Stepwise edits to a nanobody against 3-oxoacyl-[acyl-carrier-protein] reductase

The target is 3-oxoacyl-[acyl-carrier-protein] reductase from Pseudomonadota.

Target sequence: MNPQISSWHDKRVWVIGASTGIGAATAQKLLAQGARVALSARRPELLAMVADGHPNALIAVLDIVDHASVSAAHTLIMQQWQGIDLVLIIAGGYHEMRADSFDLSAAYRLIDLNIRGTYNCLDLVLPTLLAQGNGGIGIVASVAGYSGLPKALIYGPTKAALINLCESLYIDLHPRGIGAYLINPGFVETPLTAGNDFPMPAMISANEAAQELLHGLERGQFHIHFPRRFTNILRILRLLPYRLYFWLIHKGTGL

Starting nanobody, numbered sequentially: QVQLVESVGGLVQPGDSLRLSCAASGPISSNTPMAWFRQVPGKEREFVSHILDEEYARYADSVEGRFTISRDSAKRTVYLQMNTLAPEDTAAYYCAAIKYIIVNGRVIKRIYSWGQGTLVTVSS

The two are predicted to dock like this:
């Protein structure tokens, strides 16, 4: 159980991956609720559009695979805020891959983005939170990290790594009064999901996903997953013998 | 220079739909923020919609629920689907690309690149 958040007013929230999707929607909802939000991603123009002139918005451009850029963004934020109440690492990518089209360089790029990029952020954020003795860190993984799925040959493993990382972070940070939040979305409407050739049941909008994310943070949940009916089905599938699991995945996806 | 070319607008009846497109060329990335504005003669140009990368869109209150902005990044084209048109929607519609100047984490200037505009008339 993490510390609860009863009000976002004047909370200092750093949203990494804030230019699109869940990150953009989350940043906007936080700003509307009076939070001070640092918006980080590669594209300053997209961040500016998300911030839409809000006086509480702070644009801190970075590329998470570039440690120096993360360090520079952290410095800018600390100069302005003198501390951080919550960091949300929403940045990540997807690259469809199956065994018959394995691409090592694409695999390494996805590992760099989803895993090494996350560690670059941790290198700056963990000393800050530990010195404060308060605050929290949330990491967006995916339901694809629960168990193997088709077309996720590299993506799934990177998200499974983030799930395990969040569990370890909770163990280490909880005794210090610092929150660790695991966020596992299901399918969220994006241009990337429009091309999938398997069923995407219970798809939700980025705005709905941001609402569920903030609700879970407010309640102090460790495992924030949504939409719950769909994600709970996938959690139950993890308990099945492999023969039944593989049969059900084939039946559900046609793959 | 960035160039923006809107599709031909038209004359339509109340309740009809119309789709506008805007093709971008020149030194502009496929992910540049894009927007639609409109101007009624004698009035200031007003915001209609904007789109971020590929998925996030925002709308003016007067058009939300009726208009949809979308983009095809491969074709560097942004679209405005206008449904349930009313005489109040009669205006010159402009496509825009947006560049922001940011200093110390703050936006200090917005620079717009504008299309030539296209007239949409909804008969009364």
């Amino acid at each position: 159980m993490n510390p609860q958040i009863s009000s976002w007013h004047d909370k200092r929230v750093w949203v990494i991956g804030a230019s699109t999707g869940i990150g953009a929607a989350t940043a906007q909802k936080l700003l509307a609720q009076g939070a001070r939000v640092a918006l980080s991603a590669r594209r300053p123009e997209l961040l500016a559009m998300v911030a839409d002139g809000h006086p509480n918005a702070l644009i801190a451009v970075l590329d998470i695979v570039d440690h120096a850029s993360v360090s520079a963004a952290h410095t800018l934020i600390m100069q302005q805020w003198q501390g951080i109440d919550l960091v949300l690492i929403i940045a990540g990518g997807y690259h469809e891959m199956r065994a018959d089209s394995f691409d090592l360089s694409a695999a390494y790029r996805l590992i760099d983005l989803n895993i090494r990029g996350t560690y670059n952020c941790l290198d700056l954020v963990l000393p800050t939170l530990l010195a404060q003795g308060n605050g929290g860190i949330g990491i967006v993984a995916s339901v694809a990290g629960y168990s193997g799925l088709p077309k996720a040959l590299i993506y799934g493993p990177t998200k499974a790594a983030l799930i395990n990382l969040c569990e370890s972070l909770y163990i280490d940070l909880h005794p210090r009064g610092i929150g660790a939040y695991l966020i596992n979305p299901g399918f969220v409407e994006t241009p990337l999901t429009a091309g999938n050739d398997f069923p995407m049941p219970a798809m939700i909008s980025a705005n709905e996903a941001a609402q569920e994310l903030l609700h879970g943070l407010e309640r102090g949940q460790f495992h924030i997953h949504f939409p719950r009916r769909f994600t709970n089905i996938l959690r139950i599938l993890r308990l099945l013998p492999y023969r039944l699991y593989f049969w059900l995945i084939h039946k559900g996806t046609g793959l | 220079q960035v160039q923006l070319v809107e599709s031909v607008g038209g004359l339509v009846q109340p309740g009809d739909s119309l789709r506008l497109s805007c093709a971008a060329s020149g030194p502009i990335s496929s992910n540049t923020p894009m927007a639609w504005f409109r101007q009624v003669p004698g009035k200031e140009r007003e915001f209609v919609s904007h789109i971020l990368d590929e998925e996030y869109a925002r709308y003016a209150d007067s058009v939300e629920g009726r208009f949809t902005i979308s983009r095809d990044s491969a074709k560097r084209t942004v679209y405005l689907q206008m449904n349930t048109l009313a005489p109040e929607d009669t205006a010159a519609y402009y496509c825009a690309a947006i560049k922001y100047i940011i200093v110390n984490g703050r936006v200090i200037k917005r620079i717009y690149s504008w299309g030539q505009g296209t007239l949409v008339t909804v008969s009364s």

All structures and statements about binding here come from computation, not from experiment.

The first step, P33A+E55R+R110S, leaves predicted affinity about the same. Binder A33 keeps proline's contact with target M49 but loses target E45. Binder R55 lies against target L192, giving up glutamate's contacts with target T20, G21, T190 and P191. New contacts elsewhere, with target E45 and T20, may offset these losses. The starting design remains the parent, the best design so far.

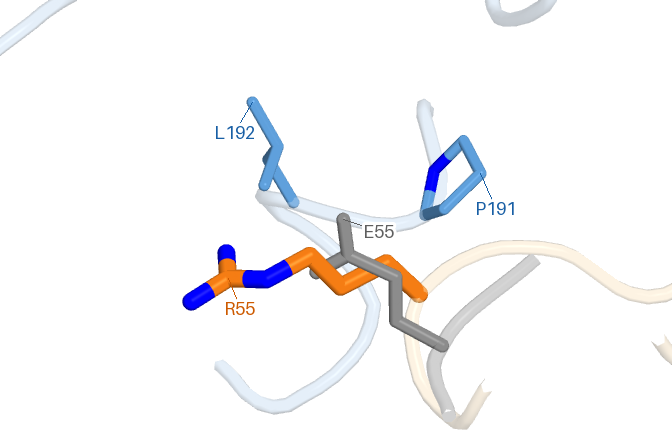
E55R near target P191 and L192, with the old binder laid onto the new pose; close-ups show old side chains gray, new ones orange and target residues blue. Here and below, any dashes link polar atoms that lie close in one sampled model; some don't hold up in repeat predictions, and the text doesn't count them.

T32Y, in CDR1, is computed to be neutral. The threonine has no stable contact, and the tyrosine only grazes target R43 and E45, apparently too lightly to matter. The edit is not kept.

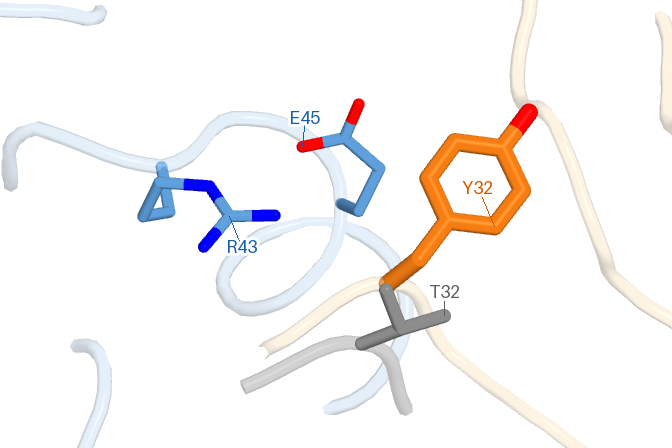
T32Y beside target R43 and E45.

S29I+Y56F+R110W is predicted to weaken binding greatly, and the variant cannot be placed reliably on the target. Phenylalanine lacks the hydroxyl through which binder Y56 can hydrogen-bond to target Q28, while the other edits put hydrophobic bulk at positions with little or no contact. No single edit can be blamed, and all are dropped.

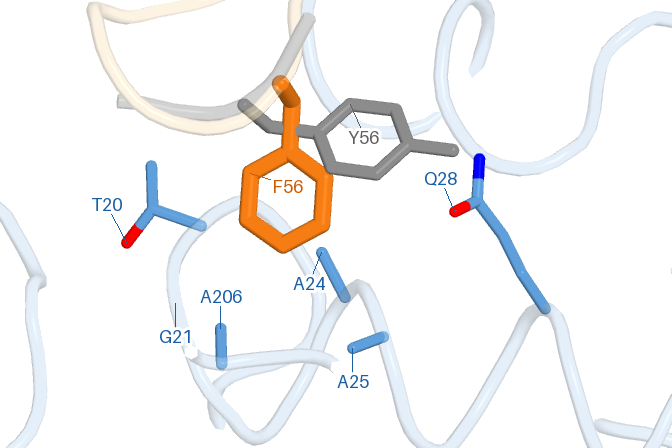
Y56F with target T20, G21, A24, A25, Q28 and A206.

With R106N in CDR3, the modelled interaction is about as strong as before. The arginine hydrogen-bonds to the backbone of target P55 and A57, whereas the shorter asparagine makes no lasting contact. The pose shifts, trading some contacts with target M49 and P191 for others with target R43, P44 and E45, which may compensate. The parent stays.

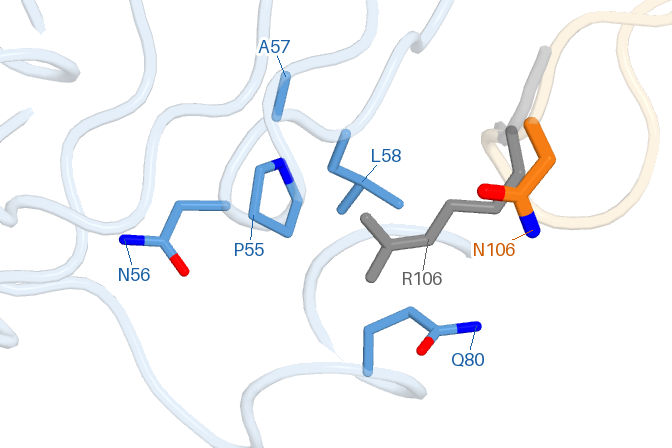
R106N near target P55, N56, A57, L58 and Q80.

Y100T is expected to reduce affinity. In the parent, the ring of binder Y100 rests on E45, A48 and M49, along one target helix. A small, branched threonine probably cannot cover that surface, and the variant has no dependable pose. The tyrosine is retained.

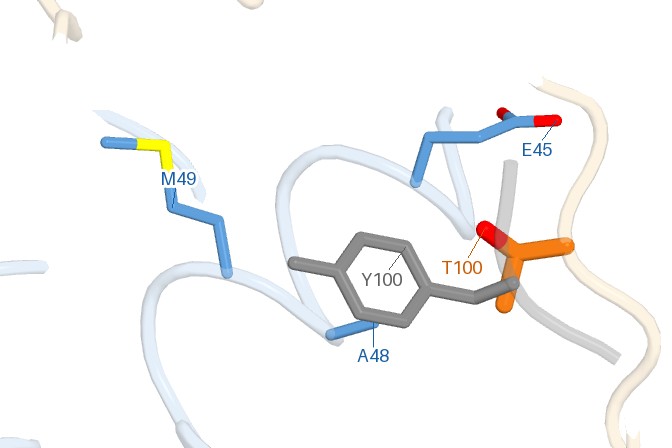
Y100T with target E45, A48 and M49.

E54I+Y100I+I102W gives a large predicted loss, again without a well-defined pose. Binder E54 has no stable contact to lose, but the other edits remove the ring at binder position 100 and put a much bulkier residue where binder I102 fits against target P44 and I59. Lost coverage and crowding are both plausible causes, and the set is discarded.

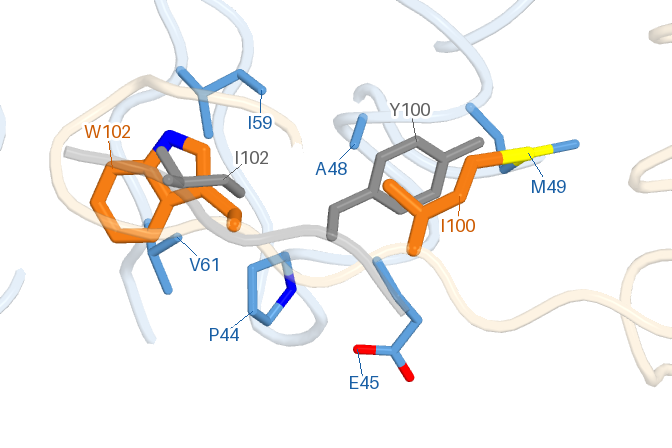
I102W and Y100I among target P44, E45, A48, M49, I59 and V61.

P33Y+E55Y+R106E is computed to be strongly unfavorable and yields no trustworthy complex. It places a large ring where binder P33 meets target E45 and M49, and another where binder E55 meets the target around T20 and P191. It also reverses the charge at binder position 106, next to target backbone. Each position tolerated a different replacement earlier, so these particular side chains or their combination are the likely problem. None is kept.

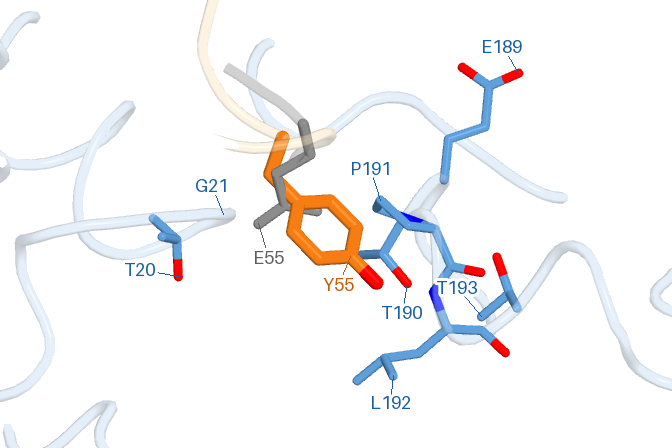
E55Y near target T20, G21 and E189 to T193, with the variant laid onto the earlier design's pose.

V107S is predicted to strengthen binding greatly. The valine lies against target A48, while the serine touches target I59. Binder Y100 gains a hydrogen bond to target D52, framework E64 gains one to target N207, and target E45 exchanges binder P33 and Y100 for binder L52. A smaller, polar residue may let CDR3 settle more comfortably against the helix. This variant becomes the parent.

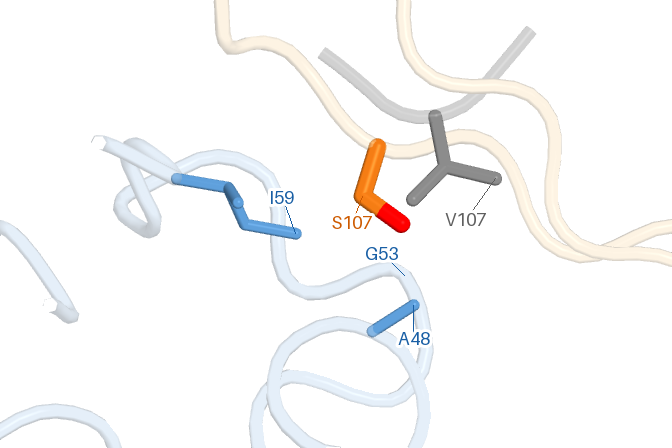
V107S with target A48, G53 and I59.

With I102V, the modelled interaction gets weaker. Binder I102 spans target P44 and I59, whereas valine touches target I59 and V61 and no longer meets P44. Isoleucine's extra carbon seems useful for filling this nonpolar patch, and it stays.

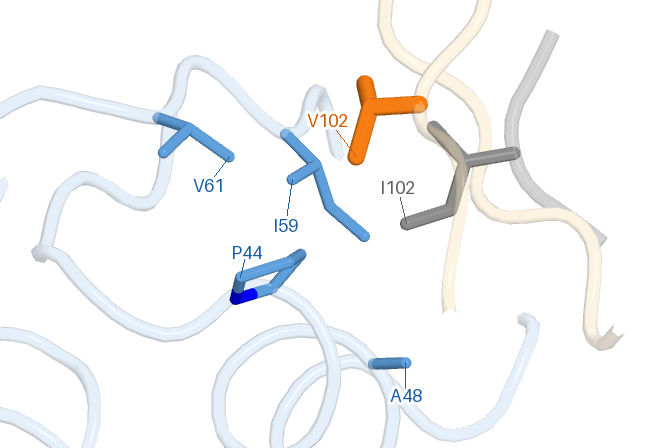
I102V with target P44, A48, I59 and V61.

Y56H, in CDR2, is computed to be unfavorable. In the current parent, binder Y56 rests on target L46. Histidine keeps that contact, adds target T20 and M49, and hydrogen-bonds to the backbone of target S19. However, the hydrogen bonds from binder E64 to target N207 and binder Y100 to target D52 disappear, as does a salt bridge from binder D53 to target R43. These losses may outweigh the new contacts, and the parent is unchanged.

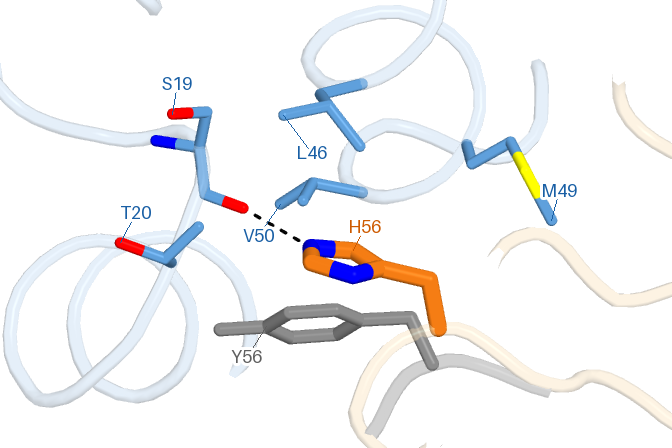
Y56H with target S19, T20, L46, M49 and V50, the old binder laid onto the new pose.

G105E is expected to reduce affinity sharply, and no reliable pose is found. Binder G105 forms a backbone-to-backbone hydrogen bond with I59, in a target strand. Glutamate would bring a charge close to the nonpolar target L58 and L76, which may disrupt that pairing. The edit is dropped.

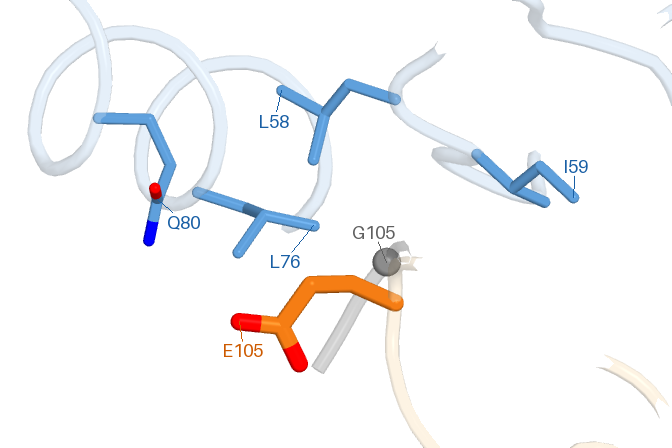
G105E near target L58, I59, L76 and Q80.

Y56H+I101E+G105Y produces a predicted gain. Binder Y105 preserves the backbone bond to target I59 and adds packing against target L76, so this position has room for a large side chain. Binder H56 rests on target L46 as tyrosine did, and binder position 101 has no stable contact before or after. Binder I102 and S107 pick up target A48, the serine also bonding to its backbone, while the binder loses the L52 contact with target E45 and the D53 salt bridge to target R43. Y105 is a plausible source of the gain, especially as Y56H alone was a predicted loss, but it is never tested separately. All three edits enter the parent.

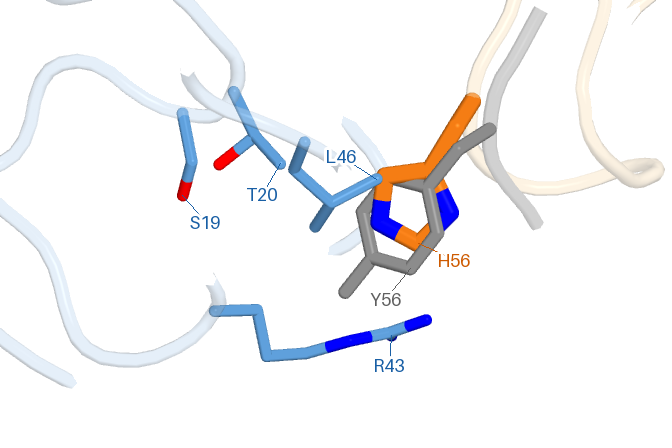
Y56H with target S19, T20, R43 and L46.

Y100H makes the modelled interaction much weaker and leaves the pose uncertain. Binder Y100 now lies across target A48, M49 and D52 and hydrogen-bonds to D52. Histidine is aromatic too, but shorter and more polar, and probably cannot supply both the packing and the bond. Tyrosine remains.

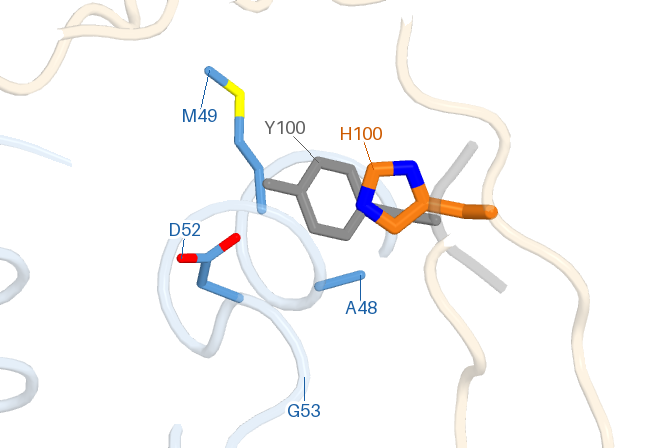
Y100H near target A48, M49, D52 and G53, with the variant laid onto the earlier design's pose.

H50N, in CDR2, has no appreciable effect on predicted affinity. Histidine and asparagine both touch target M49, suggesting that this contact does not need a ring. The edit is not carried forward.

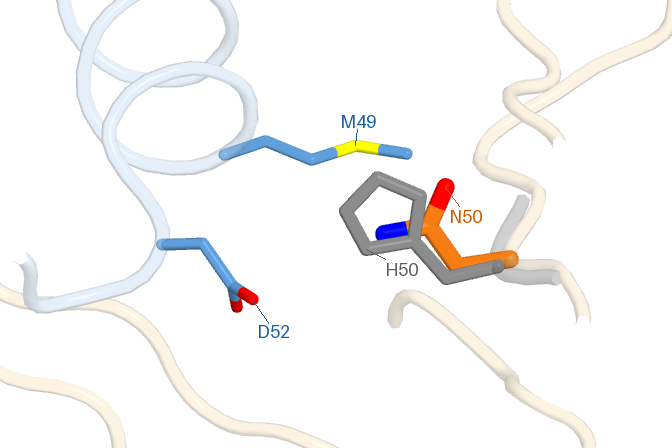
H50N beside target M49 and D52.

P33V, in CDR1, is expected to enhance affinity. In this parent, binder P33 no longer makes steady contact, whereas valine packs against target M49. Its compact, branched hydrocarbon side chain appears well suited to the nonpolar methionine, and the edit is kept.

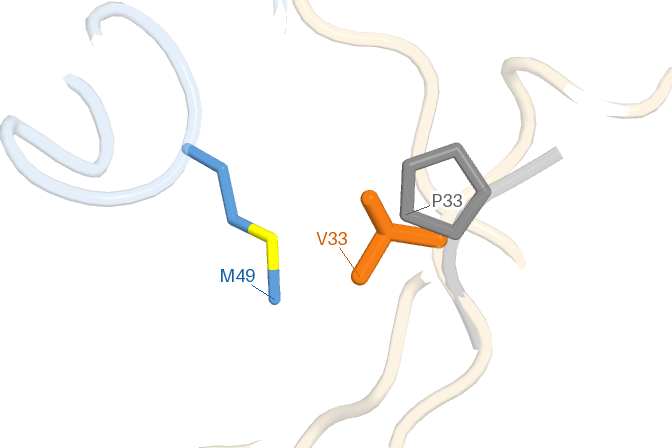
P33V with target M49.

The best design overall carries P33V+Y56H+I101E+G105Y+V107S. It has a confidently modelled interface and is predicted to bind far more strongly than the starting nanobody.

Final sequence: QVQLVESVGGLVQPGDSLRLSCAASGPISSNTVMAWFRQVPGKEREFVSHILDEEHARYADSVEGRFTISRDSAKRTVYLQMNTLAPEDTAAYYCAAIKYEIVNYRSIKRIYSWGQGTLVTVSS

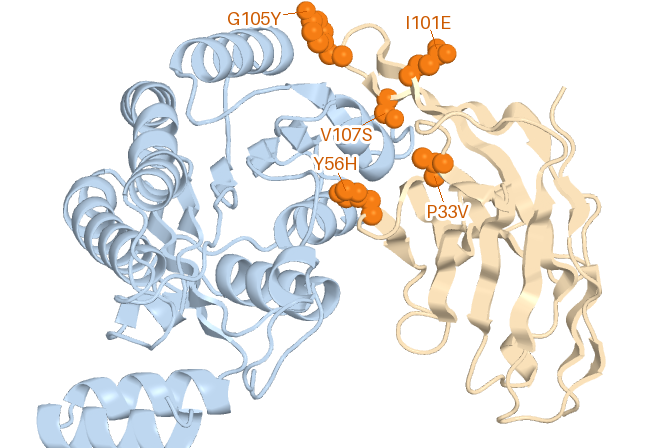
The final complex, with the target pale blue, the binder pale orange and side chains that differ from the start shown as orange spheres.

The predictions favor a binder that covers the target helix around A48 and M49 and pairs with the strand at I59. Target M49 is met by binder V33, H50, L52 and Y100, with a compact hydrophobic residue preferred at 33 and asparagine also tolerated at 50. Binder position 100 favors tyrosine, which both packs and hydrogen-bonds to target D52. Position 102 favors isoleucine against target P44, A48 and I59, and position 107 favors a small serine that can bond to the backbone of target A48 and G53. At binder position 105, tyrosine keeps the strand pairing while reaching target L76. Around this core, binder R58 and K109 form salt bridges with target D52, and binder E64 hydrogen-bonds to target N207, though none of these three was varied. The predictions argue against threonine or histidine at binder position 100, shortening I102 to valine, glutamate at 105, and Y56H on its own.